Biochemist: The target is a DUF3263 domain-containing protein from Micrococcaceae: MGFDPNEPEQRRRLRAAMKAADIPVSELWLKYFSLSGDAGEYEVEAYLQGLLSLPPVQRDLLALAANELIDDLPRPRAPYSDDFDSGPASGVPDSAGEGQPGTEDSTSRQPDRDE

The starting minibinder is: PLERMRRSADRLLDEARRSGMSEITFRRELVRIYERFKRAQRAAGEPSPEAEREALSMVWAAYLAFLAQ

All structures and binding effects here come from computed models of the complex, not from measurements.

The first candidate is Y34I+V59Y. Binder Tyr34 rests on target Leu30, and binder Val59 on target Trp29 and Phe33. Do these mutations make predicted binding less effective?

Structural biologist: Yes, far less effective, and no reliable bound arrangement emerges. Tyrosine may be too bulky for the valine's space, but either mutation could be responsible.

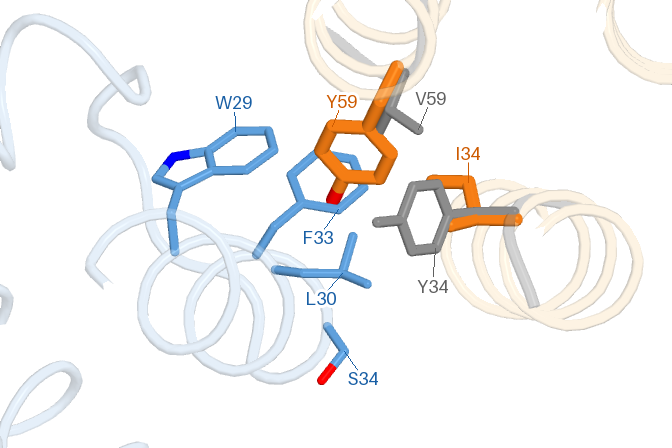
V59Y+Y34I is overlaid on the parent pose, with old side chains gray, new ones orange, and target Trp29, Leu30 and Phe33 blue. These views use one predicted model apiece and draw its polar contacts as dashes; only those that persist from model to model count as bonds in the text.

Biochemist: Binder Trp60 lies against target Trp29, Phe33, Ala39 and Gly40, and binder Tyr63 against target Phe33. Is predicted binding up, down or flat after W60H+Y63L?

Structural biologist: Sharply down, with no dependable placement. Both side chains shrink, probably leaving the target's aromatic patch poorly covered.

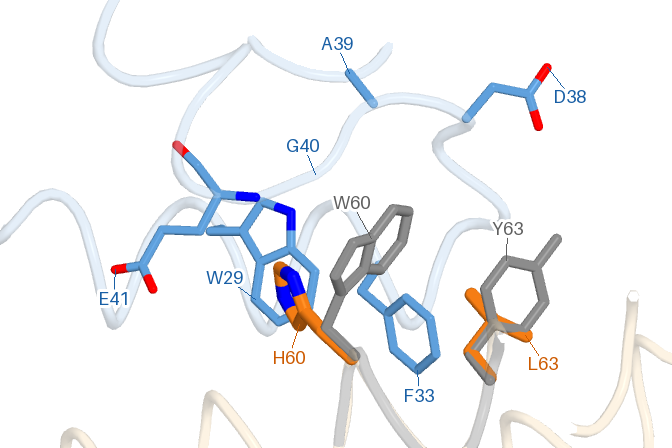
W60H+Y63L is overlaid on the parent pose near target Trp29, Phe33 and Ala39.

Biochemist: W60L+Y63M replaces the same two rings. Is modelled binding weaker or stronger?

Structural biologist: Much weaker, and the docking is again uncertain. Both replacements are hydrophobic, which suggests that size or ring shape also matters for at least one position.

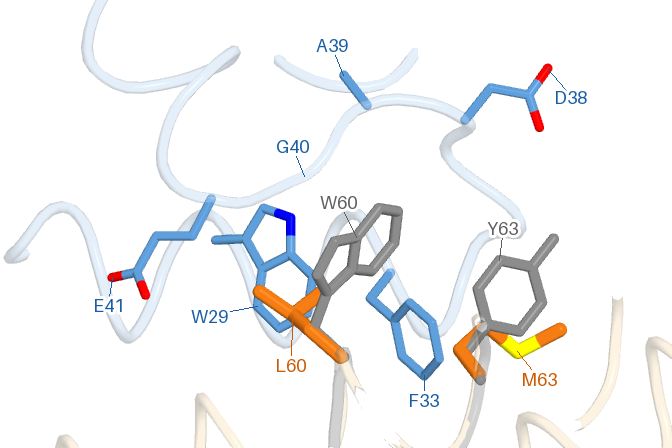
W60L+Y63M is overlaid on the parent pose near target Trp29, Phe33 and Gly40.

Biochemist: Binder Arg27 hydrogen-bonds to the target backbone at Phe33 and Gly37, touches Phe33 and Ser36, and forms a salt bridge with Asp38. Binder Val31 meets target Leu30, Phe33 and Ser34, while binder Arg53 has no steady partner. Would you expect R27P+V31A+R53Q to loosen the hold?

Structural biologist: Yes, greatly; the model cannot place this candidate confidently. Proline lacks arginine's hydrogen-bond donors and may distort the second helix, while alanine offers less packing surface.

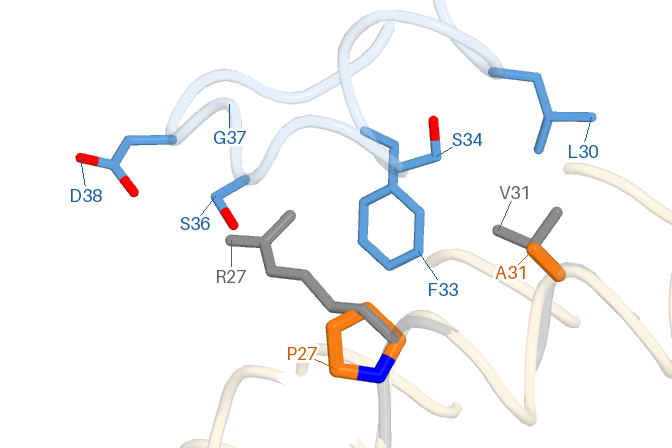
R27P+V31A is overlaid on the parent pose near target Phe33, Gly37 and Asp38.

Biochemist: R27K+V59S+Y63H changes three binder residues touching target Phe33. Is it a better predicted binder than the parent sequence?

Structural biologist: No, a far poorer one, without a trustworthy pose. Lysine keeps the charge but loses arginine's flat, branched tip, and the more polar serine and histidine may suit the aromatic surface badly.

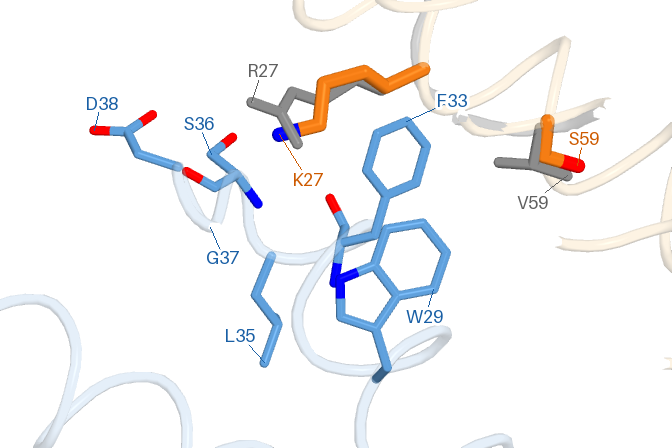
R27K+V59S is overlaid on the parent pose near target Trp29, Phe33 and Asp38.

Biochemist: R27L+Y34F+V59K alters the binder's contacts with the target's backbone, Leu30 and aromatic pair, respectively. Is it predicted to bind less effectively?

Structural biologist: Yes, much less, and no clear complex emerges. Leucine's side chain cannot hydrogen-bond, and lysine would probably bury a charge. The milder Y34F cannot be judged separately.

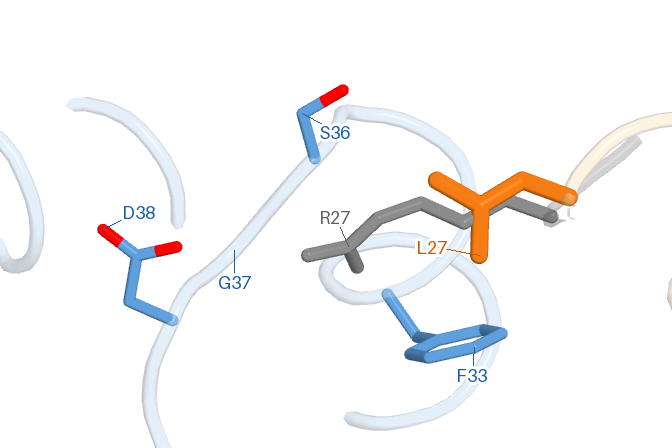
R27L is overlaid on the parent pose near target Phe33, Gly37 and Asp38.

Biochemist: The binder's own Leu30 touches target Phe33, and its Tyr34 touches the target's Leu30. Does L30V+Y34L send computed binding up, down or nowhere?

Structural biologist: Down. Binder Val30 and Leu34 keep those same partners, so the contacts alone do not explain it. Perhaps the smaller side chains fit less snugly.

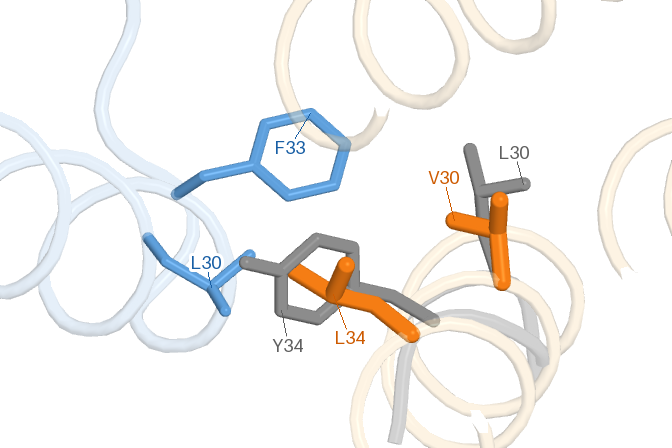
L30V+Y34L is shown with target Leu30 and Phe33.

Biochemist: Binder Ile24 grazes target Ser36, binder Arg27 holds the target's loop, and binder Leu56 sits against target Ser26, Trp29 and Leu30. Is predicted binding weaker or stronger with I24F+R27K+L56Q?

Structural biologist: Far weaker, with no convincing binding mode. Glutamine puts a polar amide on a largely hydrophobic surface, and lysine may not reproduce arginine's hydrogen bonds.

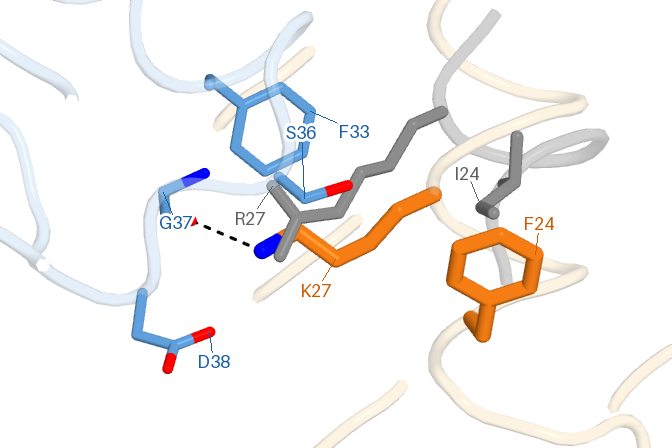
R27K+I24F is shown with target Phe33, Ser36 and Asp38.

Biochemist: Would you expect L30K+R53H to loosen the hold? Of these binder residues, only Leu30 has a steady partner, target Phe33.

Structural biologist: Yes, the modelled hold loosens severely and the placement becomes unreliable. A charge in the hydrophobic contact is a plausible cause, though R53H could contribute.

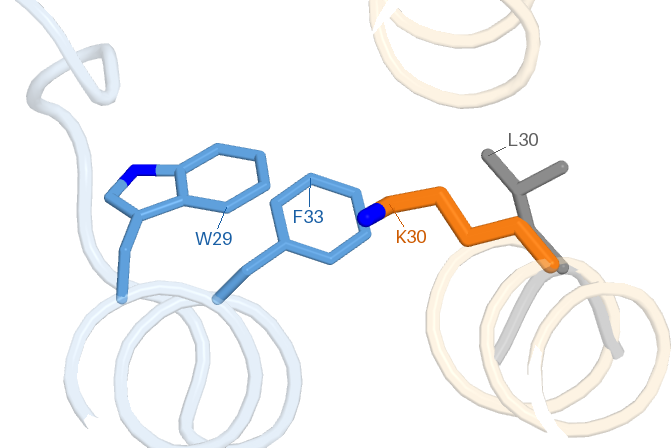
L30K is overlaid on the parent pose near target Trp29 and Phe33.

Biochemist: R27I+L56R+W60Q replaces the binder's loop-binding arginine and two residues touching target Trp29. Is this candidate expected to bind better than the parent sequence?

Structural biologist: No, much worse, and its position is unresolved. The chemistry looks reversed: hydrophobic where hydrogen bonds are needed, and polar against the target's rings.

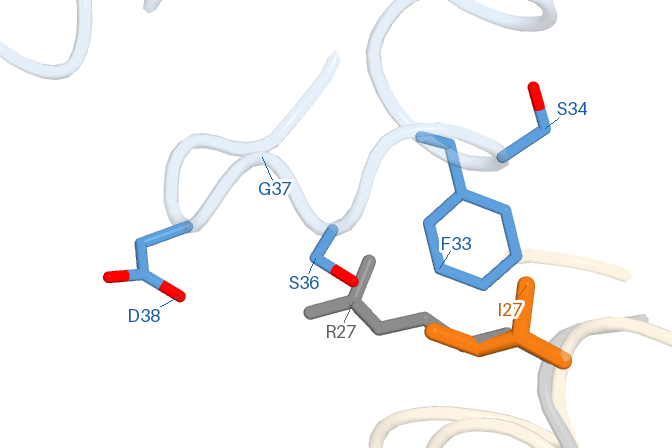
R27I is overlaid on the parent pose near target Phe33, Gly37 and Asp38.

Biochemist: Binder Leu30 and Tyr63 both meet target Phe33, and binder Tyr34 meets target Leu30. Does L30V+Y34W+Y63R make modelled binding less effective?

Structural biologist: Yes, by a wide margin, leaving no credible pose. Tryptophan may crowd its site, while valine and arginine may enclose target Phe33 less well.

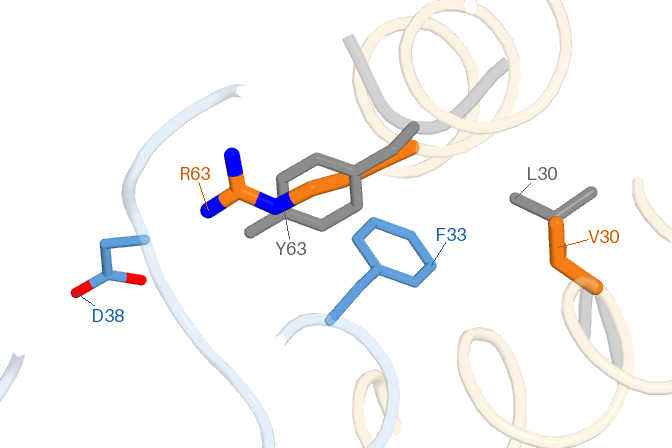
Y63R+L30V is shown with target Phe33 and Asp38.

Biochemist: Binder Asp10 and Thr25, in the first and second helices, make no steady target contact. Up, down or flat: predicted binding after D10E+T25A?

Structural biologist: Up, so this becomes the parent sequence. Neither new residue steadily touches the target, but binder Glu52 gains a hydrogen bond to target Ser26. Glutamate and alanine favor helices more than aspartate and threonine do, so the benefit may come through a steadier fold.

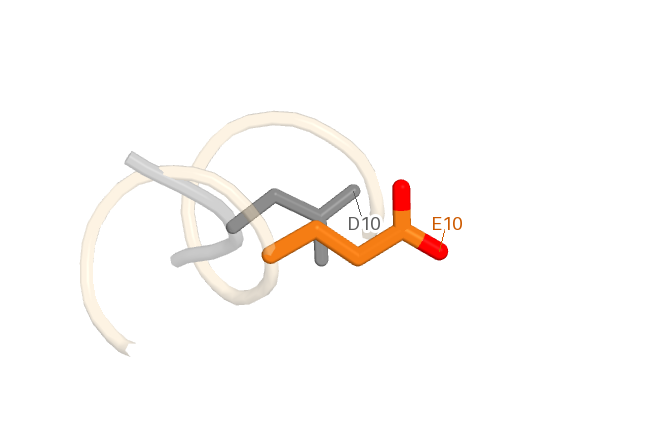
D10E is shown with no target residue close enough to draw.

Biochemist: In this parent sequence, Ala9, Glu23 and Ile24 all lack steady target contacts. Is computed binding weaker or stronger with A9I+E23D+I24R?

Structural biologist: Stronger, and these mutations join D10E+T25A in the parent sequence. None of the three gains a lasting partner, so direct contacts do not explain the improvement.

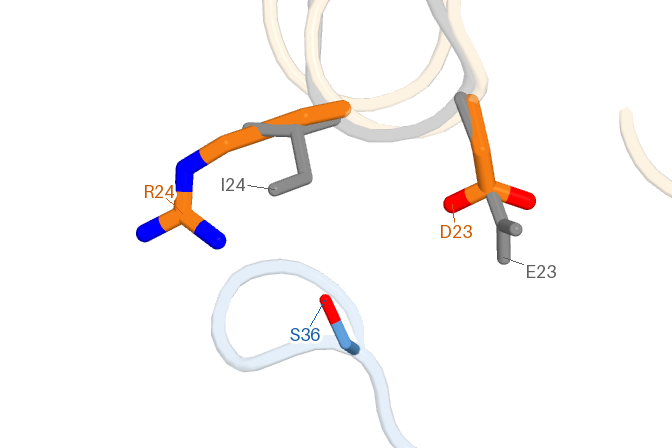
I24R+E23D is shown with target Ser36.

Biochemist: Binder Leu56 now touches target Ser26 and Trp29, while binder Trp60 and Tyr63 still cover target Phe33. Would you expect L56K+W60M+Y63V to loosen the hold?

Structural biologist: Yes, drastically, and the prediction settles on no reliable complex. Removing two rings and adding a charge probably spoils the third helix's hydrophobic face.

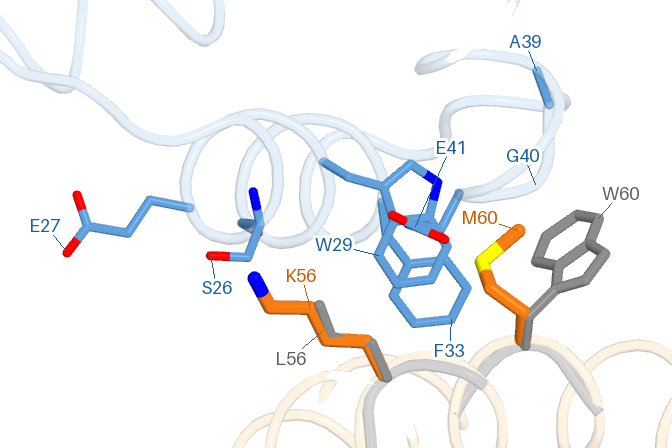
W60M+L56K is overlaid on the parent pose near target Ser26, Trp29 and Phe33.

Biochemist: Binder Arg27 still bonds to the backbone of target Phe33 and Gly37, now without the salt bridge, and binder Tyr63 leans on target Phe33. Is R27Q+Y63W a better predicted binder than the parent sequence?

Structural biologist: No, a much poorer one, with uncertain docking. Glutamine can donate hydrogen bonds but may not reach, and tryptophan may be too large despite being aromatic.

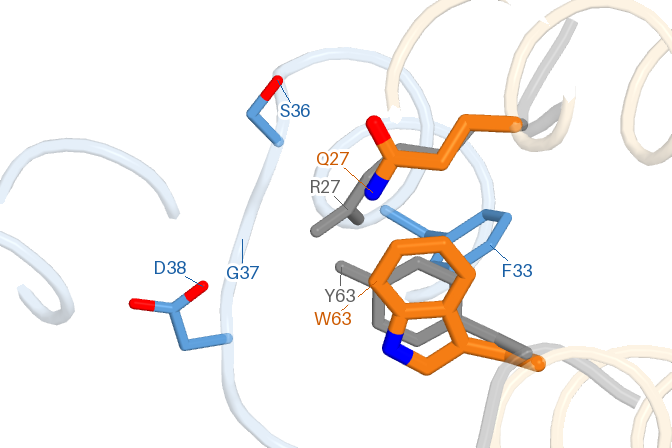
R27Q+Y63W is shown with target Phe33, Ser36 and Gly37.

Biochemist: Binder Val31 contacts target Leu30 and Phe33, and binder Glu52 hydrogen-bonds to target Ser26. Does V31L+E52F make predicted binding less effective?

Structural biologist: Yes, far less, with no dependable bound structure. Phenylalanine cannot keep that hydrogen bond, and leucine may overfill the valine's space; their effects cannot be separated.

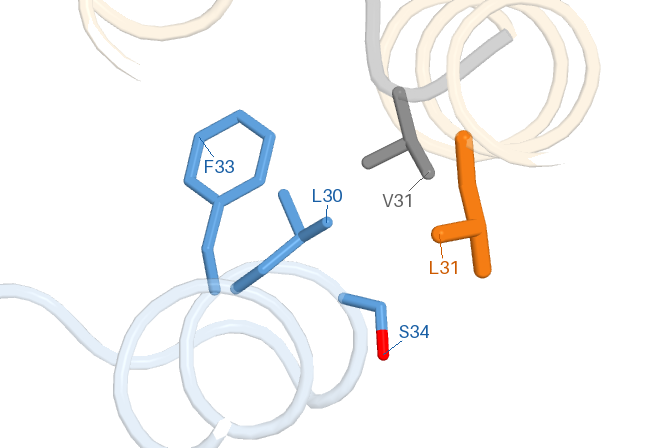
V31L is shown with target Leu30, Phe33 and Ser34.

Biochemist: Binder Ser19 and Arg28 sit in helices and Pro47 in a loop, none steadily touching the target. Is modelled binding up, down or flat after S19E+R28G+P47F?

Structural biologist: About flat, so the parent sequence stays. Binder Glu52 gains packing against target Ser26, but the new residues find no steady partners, which may be why little changes.

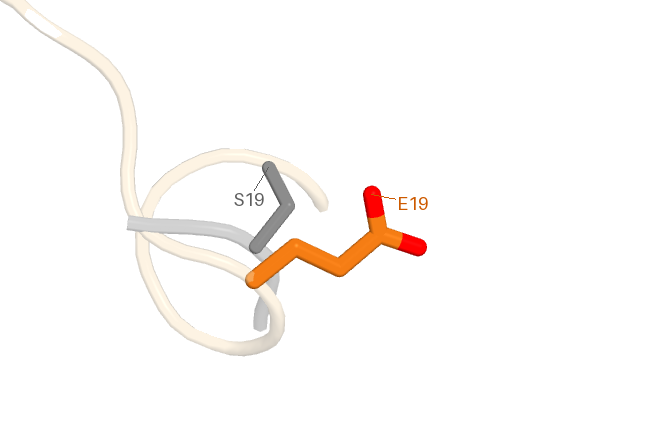
S19E is shown with no target residue close enough to draw.

Biochemist: Which candidate is best overall?

Structural biologist: The one carrying A9I+D10E+E23D+I24R+T25A, which has a confidently modelled interface and is predicted to bind better than the start: PLERMRRSIERLLDEARRSGMSDRAFRRELVRIYERFKRAQRAAGEPSPEAEREALSMVWAAYLAFLAQ

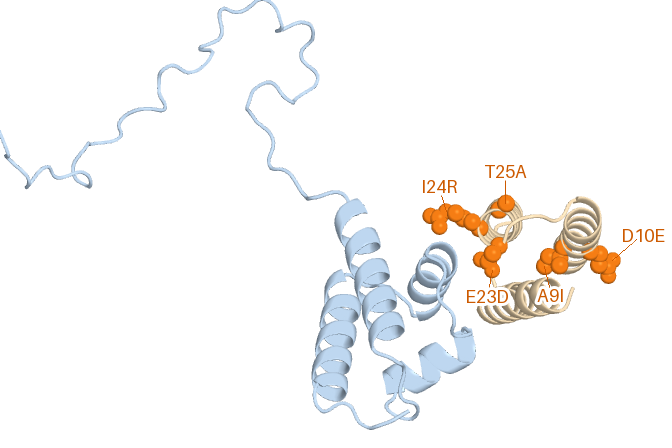
The whole final complex shows the target in pale blue, the binder in pale orange, and side chains that differ from the start as orange spheres.

Biochemist: What does this target want from a binder?

Structural biologist: The predictions favor a closely fitted hydrophobic face over target Trp29, Leu30 and Phe33. On the binder, that means aliphatic Leu30, Val31, Leu56 and Val59, with aromatic Tyr34, Trp60 and Tyr63. At the edges, they favor binder Arg27 donating hydrogen bonds to the backbone of target Phe33 and Gly37, and binder Glu52 bonding to target Ser26.

They disfavor replacing that arginine, putting charged or polar groups in the hydrophobic face, and resizing its side chains, although the mutations come in groups, so each position's needs are inferred. The predicted gains come from positions without steady target contacts, which argues for keeping the contact face and varying the scaffold around it.